The binder covers a surface of bacterial ornithine carbamoyltransferase that is built mostly from loops, where aromatic and aliphatic side chains lie among acidic and basic ones. All structures and binding outcomes described here are computational estimates, and none has been measured.

Target sequence: MVRHLLAIRDLSSEDLQAILALSEAPYSHALQQKGVALYFEKPSARTRNSMELATAQLGGHPVYLQPNELGIGTRESVEDVTRTLACYHAIIAARVFDHALLEQMAALNAAPVLNMLSATDHPLQALADLLTIKQLLGRIEGARVAFIGEANNVARSLAEGCALLGADFRIASPSGFGFGRPMLGVNQVIDPAEAIDGADIVYSDVWVSMGDEDSAERREIFAPYQVDADLMAKAPGAHFLHCLPARRGEEVTAEVIDGPQSAVWRQAENRMHTARGVMLWLAGASA

Starting sequence of the 65-residue minibinder: MGEGINDLTDKELKQLLKAYSREYPDAEFFSGVPDPEKFEFNDETRKEFRKFLRQIPGFDSFLDQ

This is the structural model for those sequences.
């Protein structure tokens, strides 16, 4: 049976736990003499670096691919490109805008397909987040996770993992910026203090893209959602997480992200470890 | 680092147009897009689509990831 990972919601809780366990396993040569295709419709430095190193740690050969090389959906069909890559690579990993492209590739069952990042889902980040939570708390079940900001692909993927593993996920968003429809196991609120009260984990992400100069209105809307020392004091034992890059003075203050409650660098390192764990799982490993 | 909405190429905008025409079929922008596969941007539609993208929850953070 060919395994895929397109979204965290597609995993069983047992498979998610196996991936996290494999992320802490000793390095192996499971991908020796095998390729891993790393297709990027748009560059993503953290994803590329963590996937390339994780592939190398498994003895595999990462191959970086760009849109003009493959001509997917223009020069060649999605199906023909997928079958061609499957001739050479043990895993086809892709960062795409449209999640439906990943579904088309996976439906062939020609090789394992891994979503490195899509507009709607970020499973690699969620895996790193969950591993970090497990390392910080010694458990995931019963963890209280407060996401402060907009309901984006990071928030969705983490919420799905929390639901699968029995963690409590709360999100505080401005009106109109939450999940547009109810999600199982997710508590949505407006007030960030309500979300953070009693939290074990406080999580934020950027409000605006770094290159978006037409963002003054969004900054004004999100200003009450800044994670600062006063907000963190409502959960004094909590750890602060951020998927990065962070904008100090916007979604989080320097005092918080650079302070003693911050675990963002462990979180960033775990991107590599969980990339390795999921590639082992895709290759057929079990915990 | 991430890139802003203004740096997206027409090819990238077209991929997003196809995805979001399915996710937000009732959005006003798509009333002028009967066939997303054949749609071609001009200066005005490019500007209007970028405005649409800025309103999508989570889109800005996706670009920085």
């Amino acid at each position: 049976m060919v395994r895929h990972l397109l979204a965290i919601r597609d995993l069983s809780s047992e498979d998610l736990q196996a991936i996290l366990a494999l992320s802490e396993a000793p390095y192996s040569h499971a991908l020796q003499q095998k390729g891993v295709a790393l297709y990027f419709e748009k560059p993503s430095a953290r994803t590329r670096n963590s996937m390339e190193l994780a592939t190398a740690q498994l003895g595999g050969h990462p191959v970086y691919l760009q849109p003009n090389e493959l001509g997917i959906g223009t020069r060649e069909s999605v199906e023909d490109v997928t079958r061609t890559l499957a001739c050479y690579h043990a895993i086809i990993a892709a960062r795409v805008f449209d999640h439906a492209l990943l579904e088309q590739m996976a439906a062939l069952n020609a090789a394992p397909v891994l979503n490195m990042l899509s507009a709607t889902d970020h499973p690699l980040q969620a895996l790193a987040d969950l591993l970090t939570i497990k390392q910080l708390l010694g458990r995931i079940e019963g963890a209280r996770v407060a996401f402060i900001g907009e309901a984006n692909n990071v928030a969705r993927s983490l919420a799905e993992g929390c639901a699968l593993l029995g963690a409590d996920f709360r999100i505080a968003s401005p009106s109109g910026f939450g999940f547009g429809r109810p999600m199982l196991g997710v508590n949505q609120v407006i007030d960030p203090a309500e979300a953070i009260d009693g939290a074990d984990i406080v999580y934020s992400d950027v409000w605006v893209s770094m290159g978006d100069e037409d963002s003054a209105e969004r900054r004004e809307i999100f200003a009450p959602y800044q994670v600062d020392a006063d907000l963190m004091a409502k959960a004094p034992g909590a750890h602060f997480l951020h998927c990065l890059p962070a904008r100090r003075g916007e979604e989080v203050t320097a005092e918080v992200i650079d302070g003693p409650q911050s675990a963002v660098w462990r979180q960033a390192e775990n991107r590599m470890h969980t990339a390795r764990g999921v590639m082992l799982w895709l290759a057929g490993a079990s915990a | 680092m991430g890139e802003g909405i203004n740096d997206l190429t027409d090819k990238e905008l077209k991929q997003l147009l196809k995805a979001y025409s399915r996710e937000y079929p009732d959005a006003e922008f798509f009333s002028g897009v009967p066939d997303p596969e054949k749609f071609e941007f001009n200066d005005e539609t490019r500007k209007e689509f970028r405005k649409f993208l800025r309103q999508i929850p989570g889109f800005d953070s996706f670009l920085d990831q």

In the starting model, the binder's first helix lies against target Phe97 and Asp98, while its short fourth helix and C-terminus reach target Leu117, Asn152 and Ser209. Mutations always refer to the binder. Each candidate is compared with the parent sequence, the best design so far.

Candidate 1 carries Leu16Val + Arg22Lys in the first helix, where Leu16 packs against target Phe97 and Arg22 forms a salt bridge with target Asp98. This variant is predicted to bind about as well as the parent sequence, which is retained. Val16 still meets Phe97, but Lys22 finds no stable partner. Binder Glu3 and Gln15 also lose contacts, while Leu63 gains one with target Lys42. The Asp98 salt bridge appears dispensable in this setting.

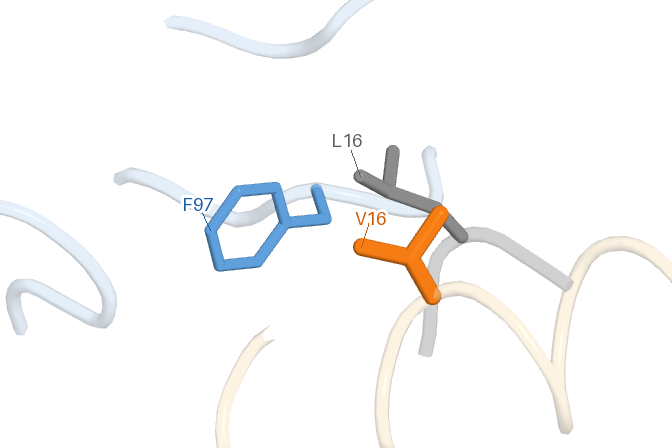
Leu16Val beside target Phe97, with the old side chain in gray, the new one in orange and target residues in blue. Only one of the repeated predictions is pictured each time, with dashes for its possible hydrogen bonds; the text follows the consensus of the predictions, so the two can differ.

Candidate 2 carries Phe62Leu in the fourth helix. Phe62 sits against target Phe97, Leu117, Ser118 and Ala119, and its backbone hydrogen-bonds to target Arg95. The variant is predicted to bind more avidly and becomes the parent sequence. Leu62 keeps these contacts except Ser118, suggesting that this largely nonpolar site accepts an aliphatic side chain as well as a ring. The contacts do not explain the gain, since binder Glu3, Leu8 and Gln15 also lose interactions.

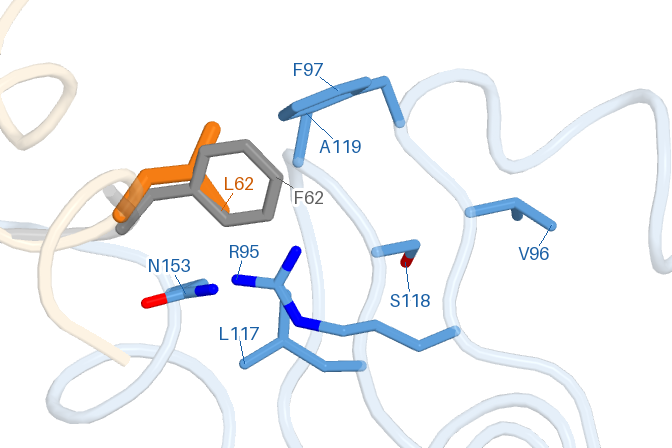
Phe62Leu among target Arg95, Phe97, Leu117, Ser118 and Ala119.

Candidate 3 carries Arg22Met + Arg54His + Ser61Tyr. Arg22 and, in the third helix, Arg54 form salt bridges with target Asp98 and Asp212, respectively, and Ser61 hydrogen-bonds to target Asn152. Calculations indicate that the combination strongly disfavors complex formation, and it is discarded. No reliable binding geometry emerges. Removing positive charge opposite the aspartates could contribute, as could crowding a tyrosine into a serine's place, but the effects cannot be separated.

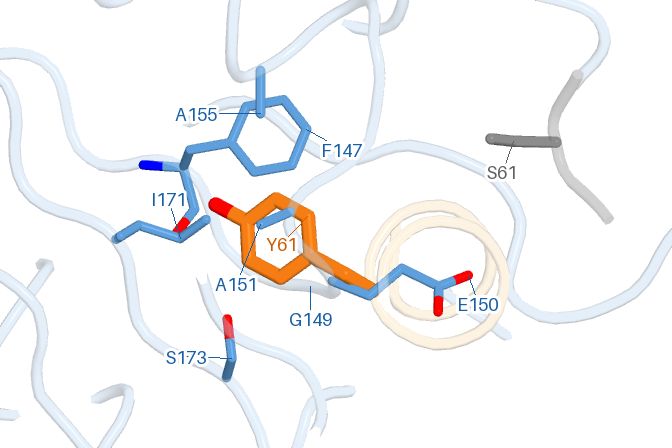
Ser61Tyr, superimposed on the parent's pose, near target Phe147, Gly149, Glu150 and Ala151.

Candidate 4 carries Phe59Ile + Asp64Asn in the fourth helix. Phe59 has no persistent target contact. Asp64 touches target Ser209 and Pro245, hydrogen-bonds to the Met210 backbone and pairs with Arg247. The pair of mutations is predicted to improve binding and is carried forward. Ile59 only grazes target Arg218, and Asn64 lightly touches Val206 and Pro245. Elsewhere, binder Ser61 switches its hydrogen bond from target Asn152 to Asp205, Arg54 moves from Asp212 to Asp214, Tyr20 meets Ala119, and Asp60 is no longer close to the like-charged Asp212. The benefit may come from this resettling, though neither mutation can be credited alone.

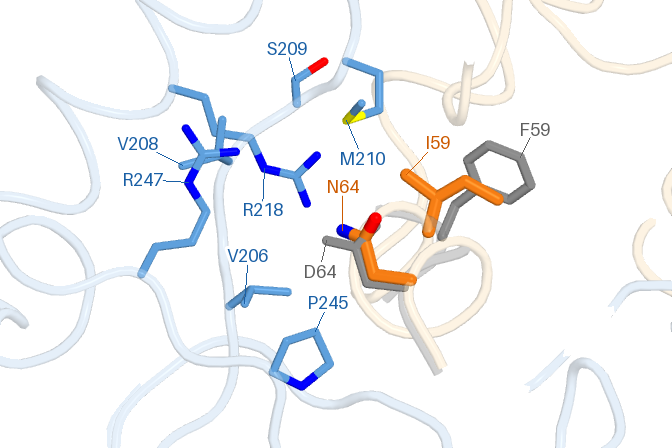
Phe59Ile + Asp64Asn with target Val206, Ser209, Met210, Arg218, Pro245 and Arg247.

Candidate 5 carries Glu12Leu + Arg22Phe + Pro57Ala. Glu12 packs on target Phe97, Arg22 pairs with target Asp98, and Pro57, in the loop before the fourth helix, lightly touches target residues including Glu150, Ala151 and Phe177. This variant is a much weaker predicted binder, and the parent sequence stands. The complex cannot be modelled with confidence. Replacing charged helix residues with hydrophobic ones while loosening a proline-constrained loop may disturb both regions at once.

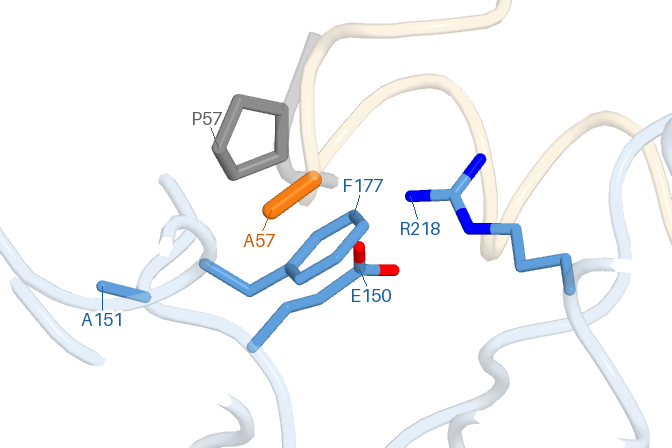
Pro57Ala, overlaid on the parent's pose, with target Glu150, Ala151, Phe177 and Arg218.

Candidate 6 carries Ile59Glu, replacing a residue that makes only marginal contact with target Arg218. It is expected to bind far less avidly and is not kept. No dependable pose is found, despite the possibility of pairing with that arginine. Since phenylalanine and isoleucine are both accommodated here, the position probably needs a hydrophobic side chain, perhaps to support the binder's own fold. A carboxylate might also be repelled by nearby target Glu150.

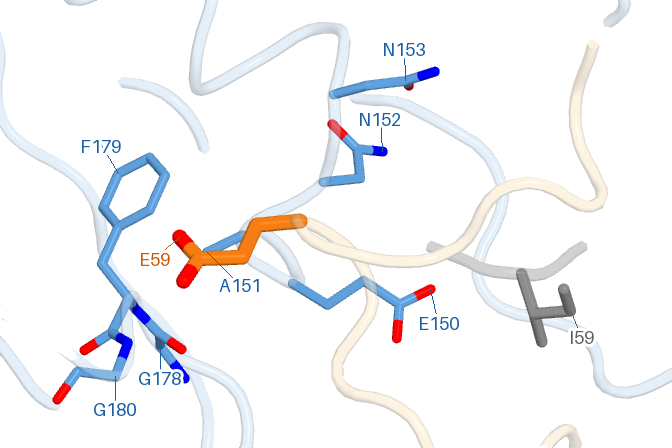
Ile59Glu, placed on the parent's pose, near target Glu150, Ala151, Asn152 and Asn153.

Candidate 7 carries Glu3Leu + Glu12Gly. Glu3, in the N-terminal loop, brushes target Met210, and Glu12 rests on target Phe97. The calculations strongly disfavor this complex, so the parent sequence is unchanged. The binder's placement is uncertain. Glycine would remove the side chain that meets Phe97 and could destabilize the first helix, although a contribution from Leu3 cannot be excluded.

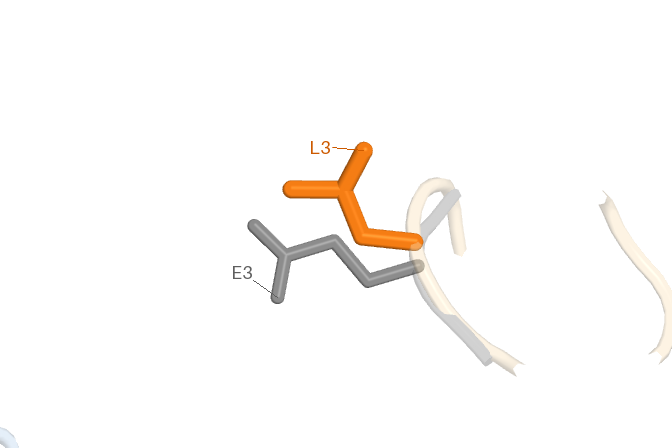
Glu3Leu, with no target residue close enough to be drawn.

Candidate 8 carries Glu3Met + Leu62Phe. Glu3 again offers only its light touch on target Met210, while Leu62 packs on target Phe97, Leu117 and Ala119. Together the mutations improve predicted binding, giving a new parent sequence. Met3 lies against target Lys42, plausibly along its aliphatic portion. Phe62 keeps the backbone bond to target Arg95 and extends the packing to Val96 and Ser118, and binder Leu8 regains Phe97. Because leucine was preferred at position 62 earlier, the gain may reflect Met3 or the changed background rather than an intrinsic advantage of the ring.

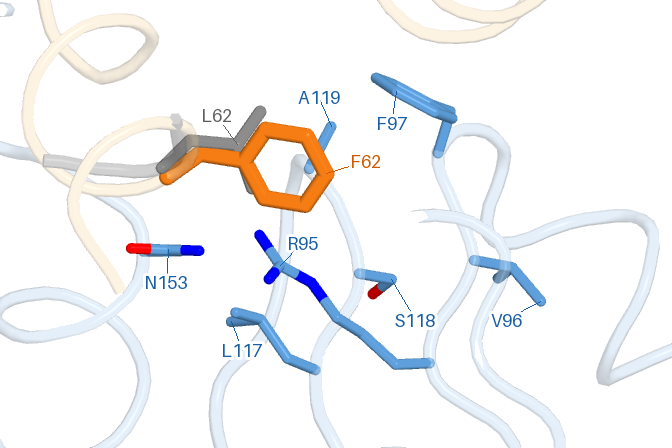
Leu62Phe among target Arg95, Val96, Phe97, Leu117, Ser118 and Ala119.

Candidate 9 carries Gly4Ile + Ala19His + Gly58His. The backbones of the loop residues Gly4 and Gly58 hydrogen-bond to target Met210 and Glu150, respectively, and Ala19 packs against target Asp98. The variant is computed to be a much weaker binder and is set aside. It yields no trustworthy pose. Each mutation adds bulk at a close approach to the target, and the glycines may also permit backbone conformations that other residues resist.

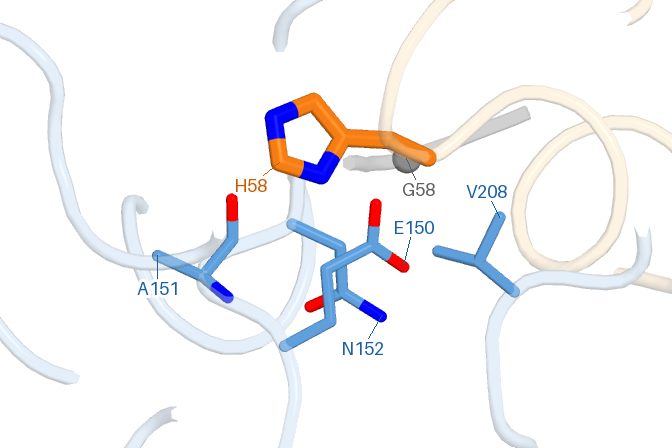
Gly58His near target Glu150, Ala151, Asn152 and Val208.

Candidate 10 carries Met3Pro + Glu23Tyr + Leu63Ile. Met3 packs on target Lys42, Glu23 in the first helix forms a salt bridge with target Arg156, and Leu63 skims target Phe97 and Ser209. This variant is predicted to bind far less avidly than the parent sequence and is dropped. Its position on the target is unresolved. Tyrosine cannot supply the charge that pairs with Arg156, which is one plausible cause, but proline and a β-branched residue could also distort the binder's termini.

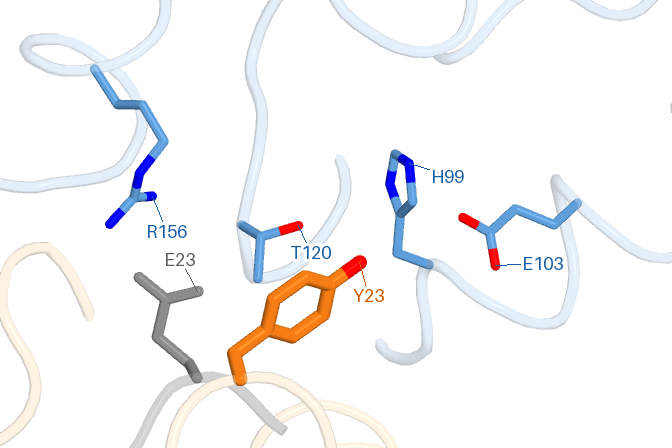
Glu23Tyr with target His99, Glu103, Thr120 and Arg156.

Candidate 11 carries Glu23Ser + Pro57Ala. Glu23 pairs with target Arg156, and Pro57 now packs on target Glu150, Ala151 and Phe177. Calculations indicate that these mutations disfavor complex formation, and they are not adopted. Ser23 merely grazes target Thr120, and Ala57 keeps only a light contact with Glu150. Binder Ile56 loses a backbone hydrogen bond to target Arg218, while Asn64 gains a bond to the Val208 backbone. The smaller side chains apparently give up more than this recovers.

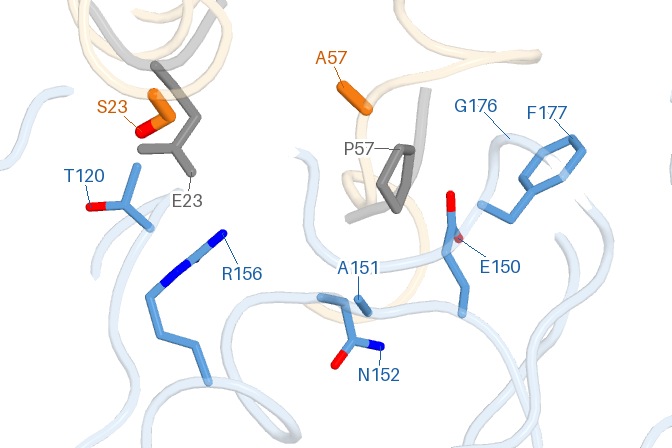
Glu23Ser + Pro57Ala with target Thr120, Glu150, Ala151, Arg156 and Phe177.

Candidate 12 carries Glu12Gln + Gln15Ala + Phe39His. Glu12 and Gln15 both pack on target Phe97, whereas the loop residue Phe39 has no lasting target contact. The set is predicted to improve binding and enters the parent sequence. Gln12 preserves the Phe97 contact, Ala15 lightly touches Phe97 and Asp98, and His39 remains without a partner. These contacts do not account for the gain. Removing a negative charge near target Asp98 and adding helix-favoring alanine are possible explanations.

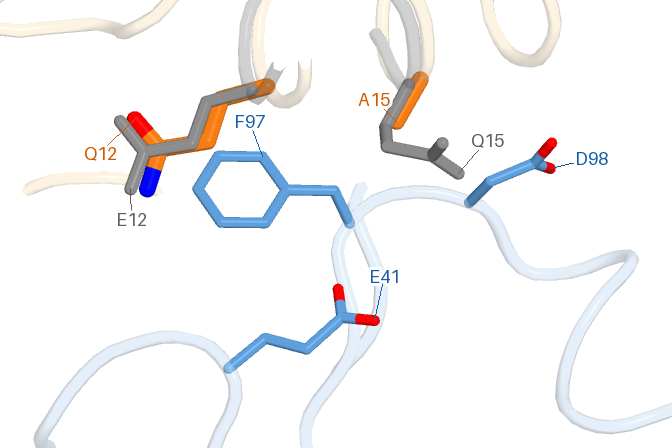
Glu12Gln + Gln15Ala beside target Glu41, Phe97 and Asp98.

Candidate 13 carries Phe41Leu + Gln55Lys + Ile56Ala. Phe41 makes no consistent target contact, Gln55 brushes target Gly176 and Phe177, and Ile56 brushes target Glu150, Phe177 and Arg218. The variant is a much weaker predicted binder and is rejected. Lys55 forms a salt bridge with target Glu217, Ala56 keeps the same light contacts, and Leu41 gains none. However, binder Ala19 and Arg22 lose target Asp98, and Glu23 loses its packing on Thr120, although new contacts form nearby. Shrinking hydrophobic residues may alter the binder's internal packing and shift its first helix.

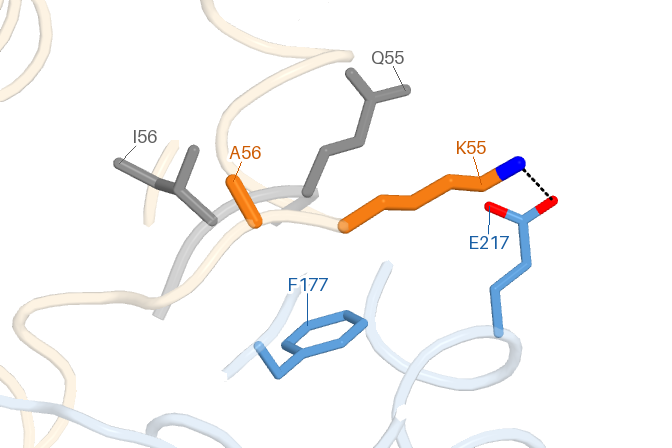
Gln55Lys + Ile56Ala with target Phe177 and Glu217.

Candidate 14 carries Ala15His + Glu23Tyr. Ala15 sits lightly against target Phe97 and Asp98, and Glu23 packs on target Thr120 while pairing with Arg156. The variant is expected to bind far less avidly, leaving the parent sequence in place. No credible pose is obtained. This second setback involving Tyr23 is consistent with a need for the salt bridge, though His15 may also fit poorly.

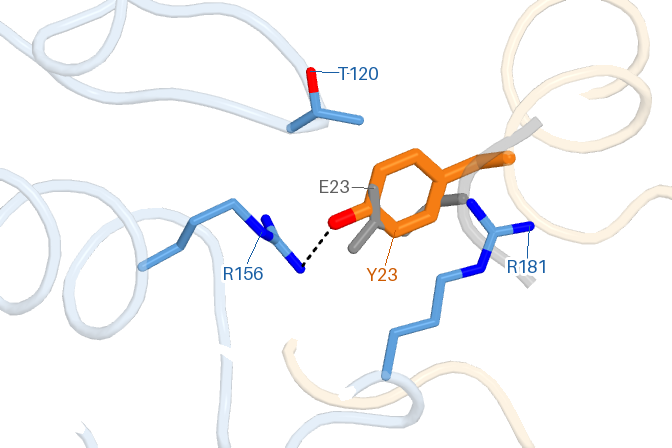
Glu23Tyr near target Thr120, Arg156 and Arg181.

Candidate 15 carries Glu23Asp, which shortens the side chain contacting target Thr120 and Arg156 by one methylene group while retaining its charge. Calculations indicate that it strongly disfavors complex formation, and it is not kept. Asp23 only grazes Thr120 and forms no salt bridge, and binder Pro57 loses its packing on target Glu150 and Ala151. New contacts from binder Met3 and Gln65 evidently do not compensate. This isolated mutation suggests that reach matters as well as charge, in keeping with the serine and tyrosine variants.

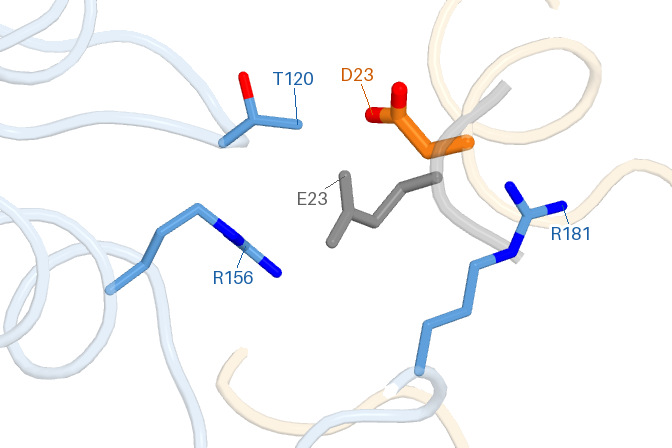
Glu23Asp near target Thr120, Arg156 and Arg181.

The best design overall is candidate 12, which differs from the start by Glu3Met + Glu12Gln + Gln15Ala + Phe39His + Phe59Ile + Asp64Asn. It is predicted to bind far better than the starting design, and its interface is modelled with confidence.

Final sequence: MGMGINDLTDKQLKALLKAYSREYPDAEFFSGVPDPEKHEFNDETRKEFRKFLRQIPGIDSFLNQ

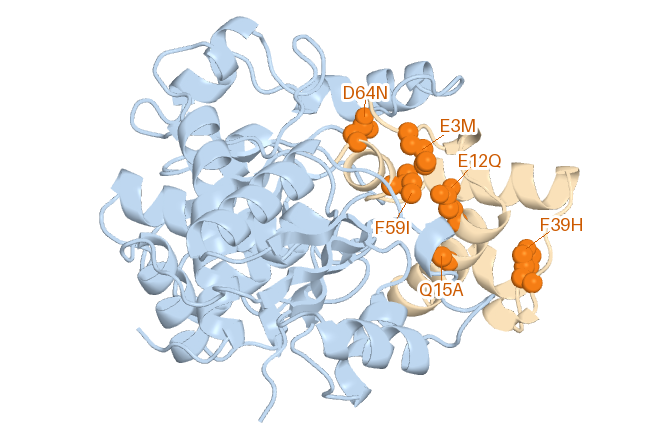
The final complex, with the target in pale blue, the binder in pale orange and side chains that differ from the start as orange spheres.

The predictions favor a binder that surrounds target Phe97, using Leu8, Gln12 and Leu16 together with a large hydrophobic residue at position 62, either phenylalanine or leucine, that also reaches target Leu117 and Ala119. The clearest single-position preferences are glutamate at 23, long enough to pair with target Arg156, and a hydrophobic rather than acidic residue at 59. The favored model also places Met3 on target Lys42, Pro57 and Gly58 against the Glu150 loop, and Ser61 at Asp205. Its charges are matched by Arg22 at target Asp98, Arg54 at Asp212 and Asp214, and Asp60 at Arg218, although these residues are not tested individually.

On the evidence of combined mutations only, the predictions discourage adding bulk at binder positions 4, 19, 58 and 61, placing glycine at 12, and trimming Phe41, Ile56 or Pro57. A new salt bridge does not by itself secure better predicted binding, and even a charge-preserving mutation is disfavored when it leaves the side chain short of its partner.